Q: Which surface does the binder cover? The target is a transcriptional regulatory protein from Thermosipho, possibly a single domain of it, and the binder is a nanobody.

Target: MKTNEIKKGEKIFEEGQEANSVYLIKSGEVVVKFGQLEEKLEKNDVIGIESLINENYTESAIAHTDVKLTELTPEEFKELYSGTDVEKKAIKSFTKRTMKLLGWL

Starting nanobody: QVQLVESGGGLVQPGGSLRLSCVASGFTSGSYYMNWFRQAPGKEREFVAGVDSYDDYTYYADSVKGRFTVSRDDAKNTVYLQMNSLKPEDTGVYYCKRTDVSTLSSLWGQGTQVTVSS

Predicted starting complex, target first:
Amino acid sequence: MKTNEIKKGEKIFEEGQEANSVYLIKSGEVVVKFGQLEEKLEKNDVIGIESLINENYTESAIAHTDVKLTELTPEEFKELYSGTDVEKKAIKSFTKRTMKLLGWL
Amino acid sequence: QVQLVESGGGLVQPGGSLRLSCVASGFTSGSYYMNWFRQAPGKEREFVAGVDSYDDYTYYADSVKGRFTVSRDDAKNTVYLQMNSLKPEDTGVYYCKRTDVSTLSSLWGQGTQVTVSS
Repeated sequence: MKTNEIKKGEKIFEEGQEANSVYLIKSGEVVVKFGQLEEKLEKNDVIGIESLINENYTESAIAHTDVKLTELTPEEFKELYSGTDVEKKAIKSFTKRTMKLLGWL
Repeated sequence: QVQLVESGGGLVQPGGSLRLSCVASGFTSGSYYMNWFRQAPGKEREFVAGVDSYDDYTYYADSVKGRFTVSRDDAKNTVYLQMNSLKPEDTGVYYCKRTDVSTLSSLWGQGTQVTVSS
């Protein structure tokens, strides 16, 4: 795993890209774009959990401010954060965005 | 031989404070995660707070945020859980779990009892 600093306006990943990493937001804000929707995420939020199931990213992620991210492999995320509120919030956040995209929320 | 030993539990009145210690021995050098969990009688073990030694990132359950603080003293191979403004619902056995980043291997401590009661 490694920590990256991303400048405002830079892409972290793009929808349709092969998902190899999970990212934990350590500071700053990230905008995720999915369909015609977008949402701001911040410290303690997790993006890129599609990699846990070997899928492509279903959203694009862009630094809204300067951000600090920890990049983890799916195995690292599972073993290091299993059972924590970080894991629960990551799954809940992604599920809610998927439901919004489908019109269920 | 690798070991984790929790200590610092006890009986305290509501509004009180305790500091738990988790002392690690026999681990290789490198980054680790230390997570505190607790288990109340008749309930499932739940996450409390954790620290990532890689960049000193701390994270908390919503129920303890603002009241509990995790800290490290690597010279003593110890992670602390400072618990302030304790409530009866904080009662339980507190466990530390250490995961080494390089091996992704985990170990649990034996637990320390915290009782918050008037």

A: It covers a helical stretch of the target from Glu75 to Lys89, with the loop inside that stretch, plus nearby Met1 and the strand residues Leu24, Lys26 and Asn44. Nanobody positions are numbered sequentially along the chain. All structures and effects on binding here are computed, not measured, and reflect how a structure prediction model rates the interface.

Q: What do Y57E, T99Y and V101I do together in the nanobody?

A: The predicted effect is strongly negative. In the starting design, Tyr57 in CDR2 lies against the target's Leu24, Lys26 and Asn44, hydrogen bonding to the last. In CDR3, Thr99 and Val101 meet the target's Leu80, and Val101 also reaches Met1. The mutant has no reliable bound structure, so no single substitution can be blamed.

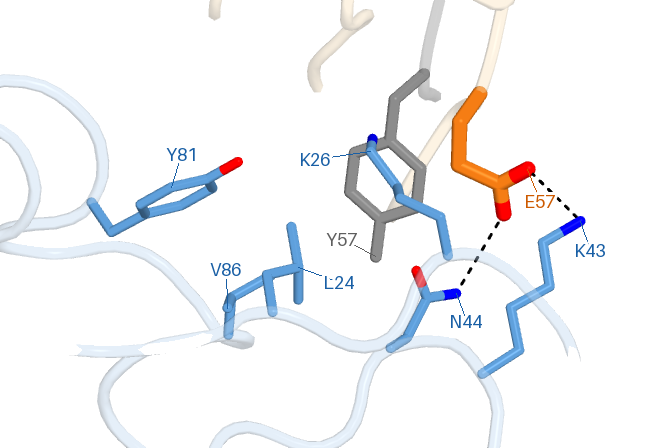
Y57E near Leu24, Lys26 and Asn44, with the old side chain gray, the new one orange and target residues blue. In every panel, a dashed line is a polar contact in that particular model; only those that persist from model to model count as bonds in the text.

Q: And V101H alone?

A: Its predicted effect is also strongly negative, and the binder's placement becomes uncertain. Valine sits against the target's nonpolar Met1 and Leu80, where a larger, polar ring probably fits poorly.

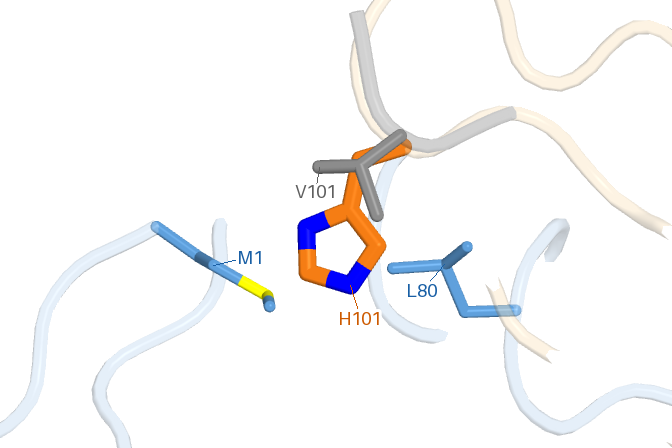
V101H laid onto the earlier pose, beside the target's Met1 and Leu80.

Q: What about Y59F, K97H and L104I?

A: Together they have a large negative predicted effect. The binder's Tyr59 rests on the target's Tyr81, Thr84 and Val86, Leu104 rests on the helix at Glu75, Glu76, Glu79 and Leu80, and Lys97 has no stable partner. Losing a hydroxyl, losing a charge or moving a side-chain branch could each matter, but no dependable pose emerges to distinguish them.

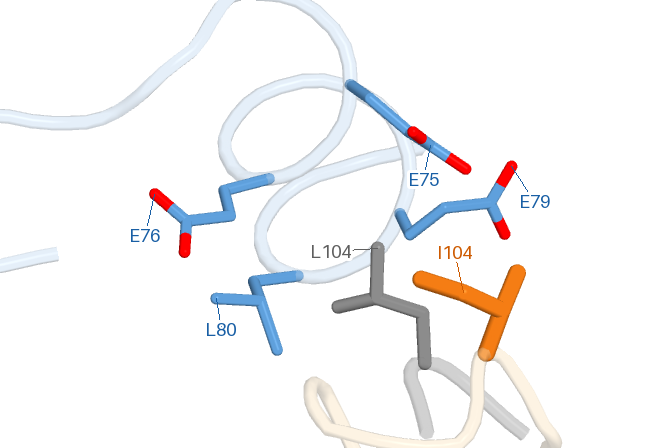
L104I laid onto the earlier pose, beside the target's Glu75, Glu76, Glu79 and Leu80.

Q: How does D52E in CDR2 fare?

A: The predicted effect is positive, and this mutant becomes the running best. Aspartate forms a salt bridge with the target's Lys26. Glutamate keeps it and adds a hydrogen bond to the target's Tyr81, probably because one more methylene lets it reach both.

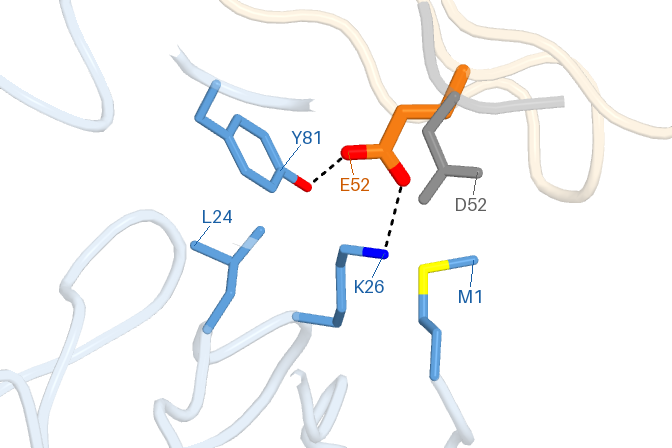
D52E with the target's Lys26 and Tyr81.

Q: What does Y33S in CDR1 do on top of that?

A: It has a positive predicted effect and joins Glu52 in the running best. Tyrosine lies against the target's Leu80 and Tyr81 and hydrogen bonds to Tyr81, whereas serine only grazes Leu80. The lost contacts do not explain the gain.

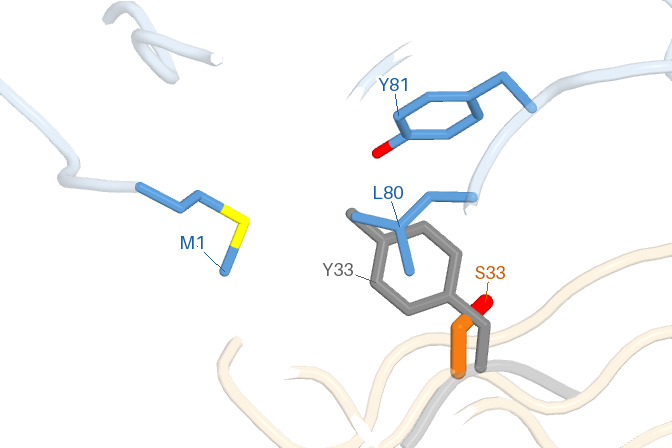
Y33S near the target's Met1, Leu80 and Tyr81.

Q: What happens with Y57F?

A: The predicted effect is neutral, so Tyr57 stays. Phenylalanine covers the same target residues, Leu24, Lys26, Lys43 and Asn44, but lacks the hydrogen bond to Asn44. That bond appears dispensable when the ring remains.

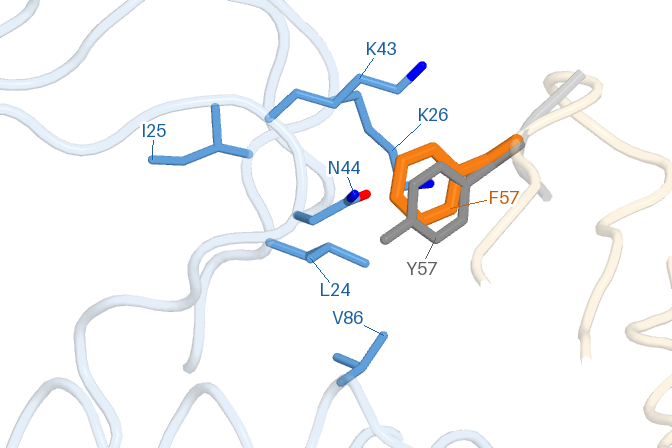
Y57F against the target's Leu24, Lys26, Lys43 and Asn44.

Q: And V101L?

A: Here the predicted effect is strongly negative. Valine now touches just Met1 on the target, while leucine touches Met1 and Leu80, and the binder's Ser106 gains a hydrogen bond to the target's Glu79. These additions do not account for the drop, though this result and the histidine one suggest limited room.

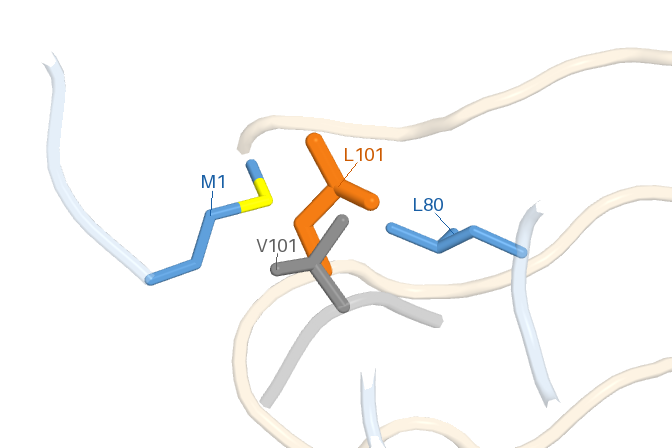
V101L beside the target's Met1 and Leu80.

Q: What does E52D do in this background?

A: The reversal is negative in the prediction. Aspartate hydrogen bonds to the target's Tyr81 and lies against it, but the salt bridge to Lys26 is gone. In both backgrounds, the shorter acid seems to manage one partner where glutamate manages two.

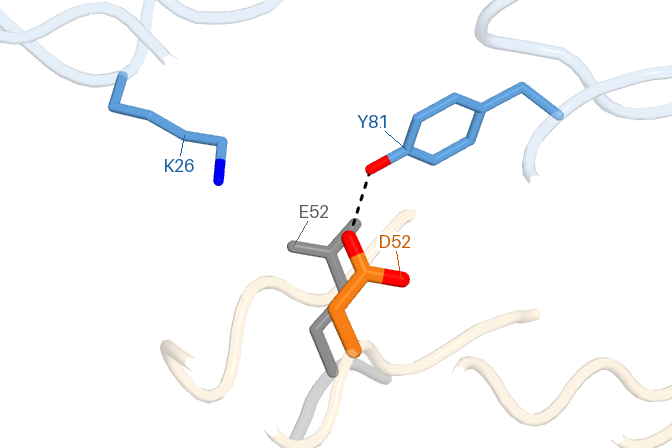
E52D with the target's Lys26 and Tyr81.

Q: How about D55A, Y57I and L104I?

A: The combined predicted effect is strongly negative. The mutant gives up the acid that pairs with the target's Lys26, the ring over Leu24 and Asn44, and leucine's shape against the helix. With no trustworthy pose, their separate costs are unknown.

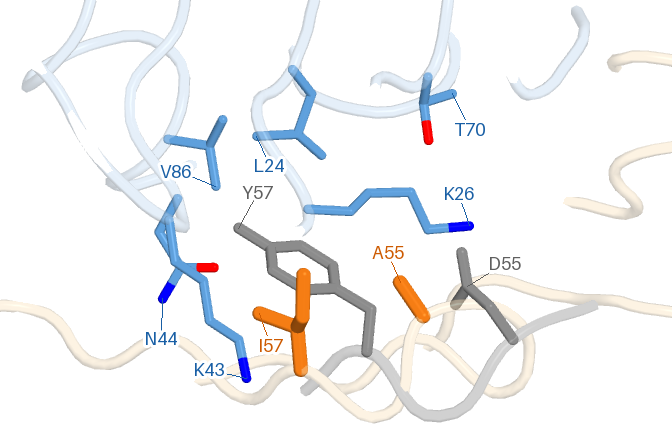
Y57I and D55A near the target's Leu24, Lys26, Lys43 and Asn44.

Q: What does L104T do by itself?

A: A large negative effect is predicted. Leucine spans the target's Glu75, Glu76 and Glu79, while threonine misses Glu75. The binder's Lys97 gains a hydrogen bond to the backbone of Glu79, and Ser106 also bonds to that residue, without making up the loss. Leucine's longer nonpolar chain probably suits the carbon stems of these glutamates better.

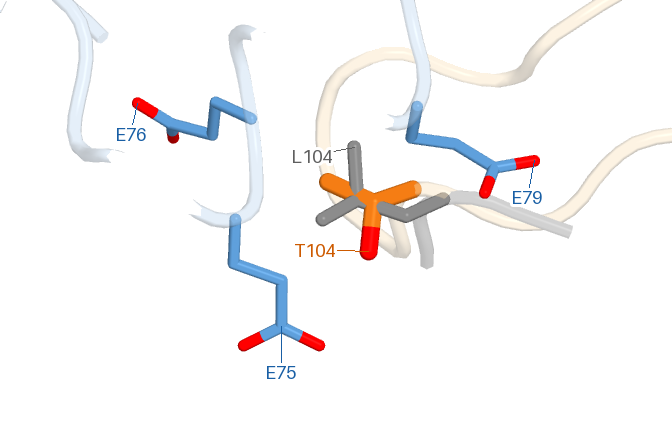
L104T beside the target's Glu75, Glu76 and Glu79.

Q: And Y57L?

A: Its predicted effect is negative. Leucine only brushes the target's Leu24, Lys43 and Asn44, where tyrosine lies snugly. The binder's Glu52 and Tyr54 gain contacts with the target's Tyr81, but Asp62 loses a backbone hydrogen bond to the target's Asp85. Nonpolar character alone seems insufficient here.

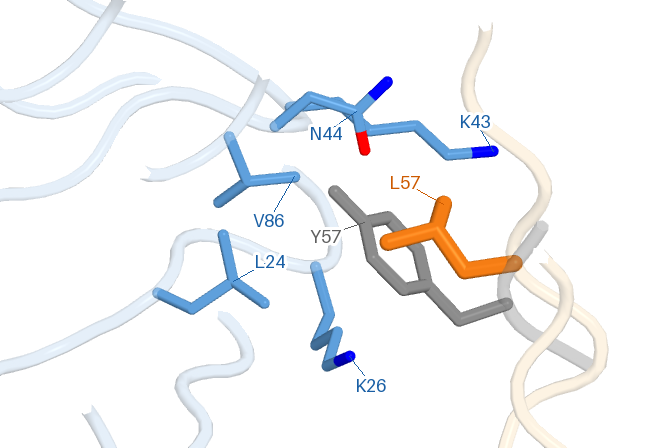
Y57L near the target's Leu24, Lys26, Lys43 and Asn44.

Q: What about Y57H?

A: The prediction shows a strongly negative effect. Histidine hydrogen bonds to the target's Lys26 and touches Lys43, but abandons Leu24 and Asn44. The binder's Tyr59 trades its contact with the target's Thr84 for Lys26 and Asn44, and Asp62 gains a salt bridge to the target's Lys89. This rearrangement may be the cost.

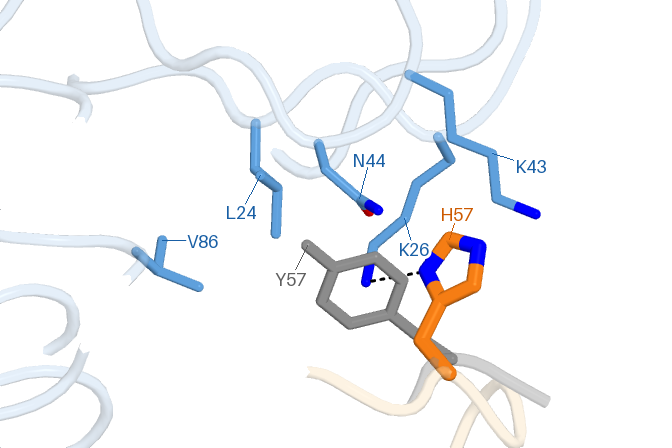
Y57H near the target's Leu24, Lys26, Lys43 and Asn44.

Q: And Y57N?

A: The predicted effect is neutral, and the running best keeps tyrosine. Asparagine replaces the ring's packing with hydrogen bonds to the target's Lys43 and Asn44. The binder's Glu52 and Tyr54 also gain contacts with the target's Tyr81, and Asp55 settles against Lys26. Well-placed polar bonds can apparently stand in for the ring.

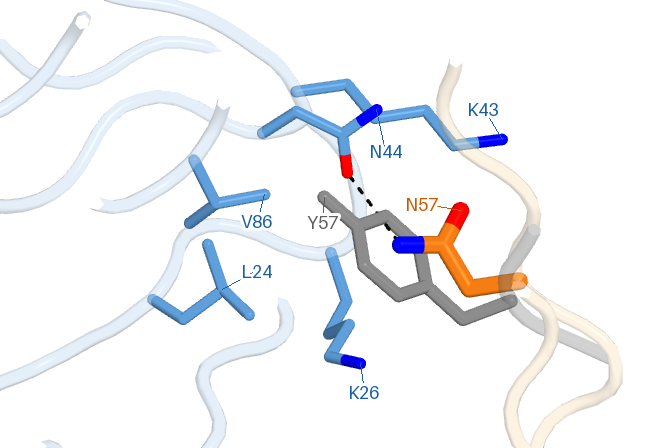
Y57N near the target's Lys26, Lys43 and Asn44.

Q: What comes of S33H, Y57F and D100S together?

A: The predicted effect is positive, and all three enter the running best. Where serine hardly reaches the target's Leu80, His33 hydrogen bonds to its backbone and lies against both Leu80 and Tyr81. Phe57 keeps the ring contacts, and Ser100 grazes Leu80, replacing an aspartate with no lasting partner. In the binder's framework, Asp62 gains a salt bridge to the target's Lys89, though Lys65 comes near that same positive charge. Y57F alone is neutral, which points toward the other two substitutions without separating them.

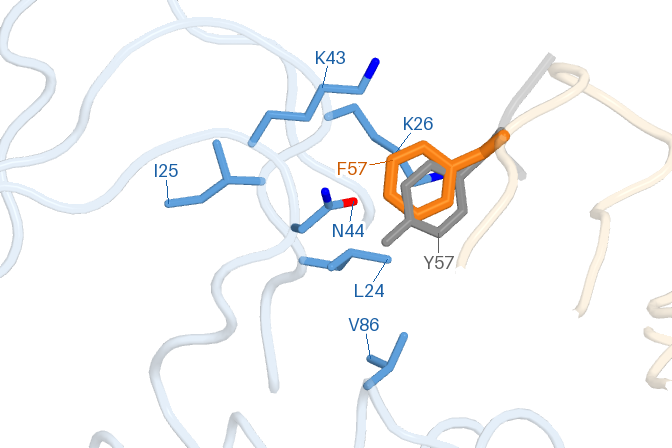
Y57F against the target's Leu24, Lys26, Lys43 and Asn44.

Q: How does D55F fare?

A: It has a negative predicted effect. Phenylalanine lies against the target's Lys26 and Lys68 but cannot form aspartate's salt bridge with Lys26. Beside these lysines, charge pairing seems worth more than extra packing.

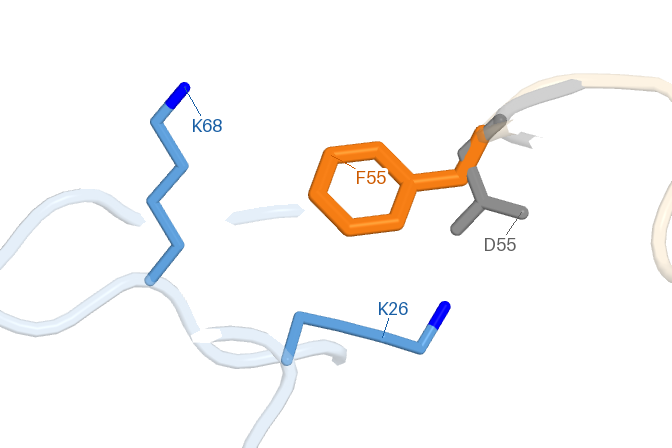
D55F beside the target's Lys26 and Lys68.

Q: What about H33F, E52F and Y59M?

A: For this mutant the predicted effect is strongly negative, with no well-defined complex. It removes the side chains that bond to the target's Leu80 backbone, Lys26 and Tyr81, along with the ring over Thr84 and Val86. Any of these losses could contribute.

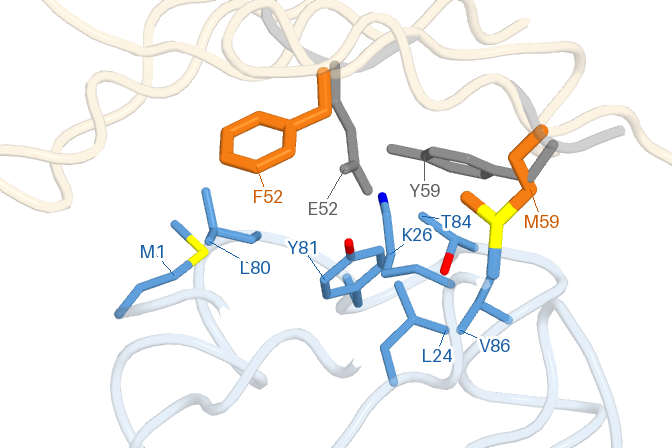
Y59M and E52F near the target's Lys26, Tyr81, Thr84 and Val86.

Q: And T58V in CDR2?

A: The predicted effect is neutral, so threonine remains. The two side chains are similar in shape, and each only skims the target's Asn44, suggesting that the hydroxyl contributes little.

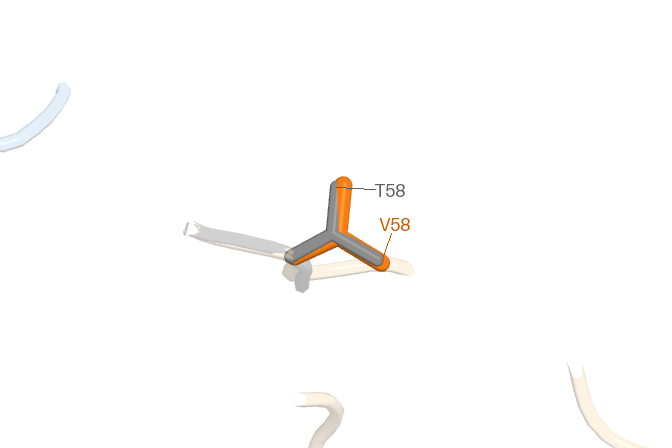
T58V, with no target residue close enough to be drawn.

Q: What do Y54S, S100D and S105R do?

A: Their net predicted effect is neutral, and none is carried forward. The binder's position 54 loses its contact with the target's Met1, position 100 loses its light touch on Leu80, and position 105 has no consistent partner before or after. These positions look peripheral, although opposing effects could cancel.

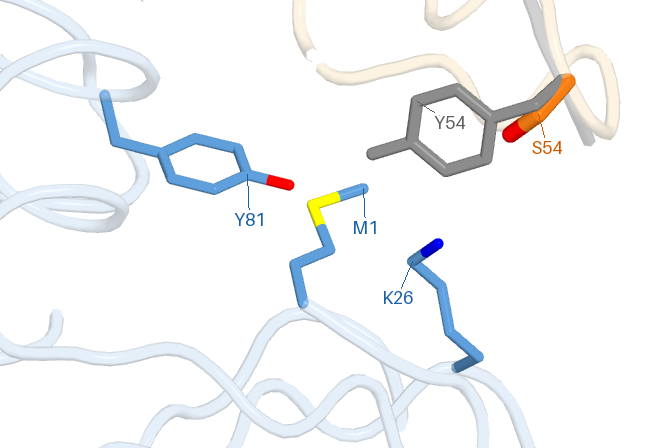
Y54S near the target's Met1, Lys26 and Tyr81.

Q: And S29F, H33F and Y54S?

A: A strongly negative effect is predicted. Position 29 makes no stable target contact either way, and Ser54 again loses Met1. Phe33 touches the target's Met1 and Leu80 but lacks histidine's backbone hydrogen bond and Tyr81 contact, while the binder's Leu104 leaves Leu80 and Ser106 bonds to the target's Glu79. Since Y54S is tolerated in the previous mutant, H33F is a plausible cause, though it is not isolated.

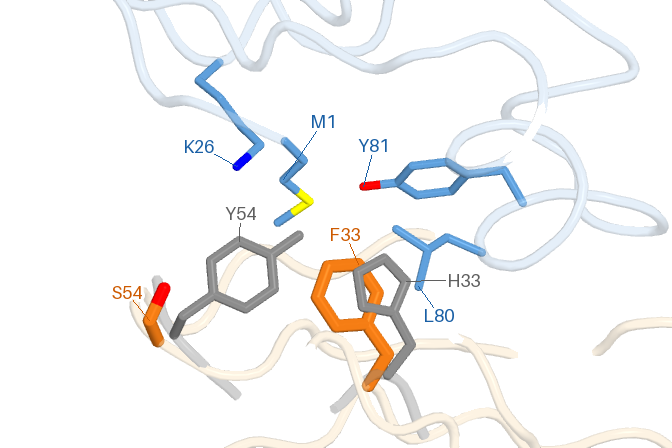
H33F and Y54S near the target's Met1, Leu80 and Tyr81.

Q: Which design is best overall?

A: The one with Y33H, D52E, Y57F and D100S relative to the start. Its predicted binding is far better than the starting design's, and its interface is modelled with confidence.

Final nanobody: QVQLVESGGGLVQPGGSLRLSCVASGFTSGSYHMNWFRQAPGKEREFVAGVESYDDFTYYADSVKGRFTVSRDDAKNTVYLQMNSLKPEDTGVYYCKRTSVSTLSSLWGQGTQVTVSS

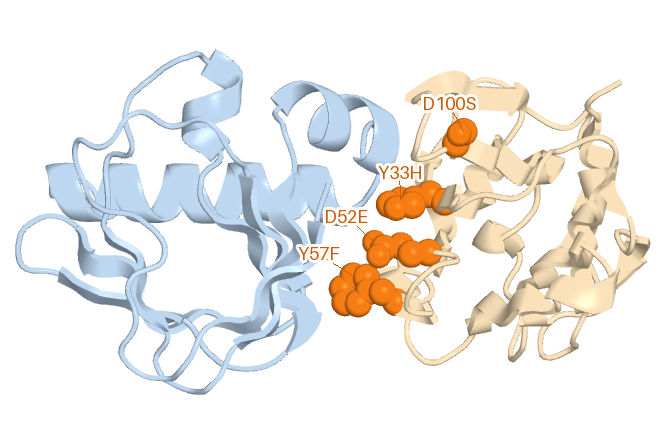
The final complex, with the target pale blue, the binder pale orange and side chains that differ from the start as orange spheres.

Q: What does this target want from a binder?

A: The predictions favor acids at binder positions 52 and 55 around the target's Lys26, with glutamate at 52 to reach Tyr81 as well. At 57, tyrosine or phenylalanine covers the patch from Leu24 to Asn44, and asparagine does about as well through hydrogen bonds, whereas leucine and histidine are best avoided. At 33, the best design uses histidine to bond to the target's Leu80 backbone, though serine is also preferred to the original tyrosine.

In CDR3, the predictions favor compact valine at 101 beside the target's Met1 and leucine at 104 along the helix. Tyr59 and the framework's Phe37 and Phe47 cover the target from Tyr81 to Val86, but none is varied alone. The changes to avoid are a larger side chain at 101, threonine at 104, a shorter acid at 52 and a ring in place of the acid at 55.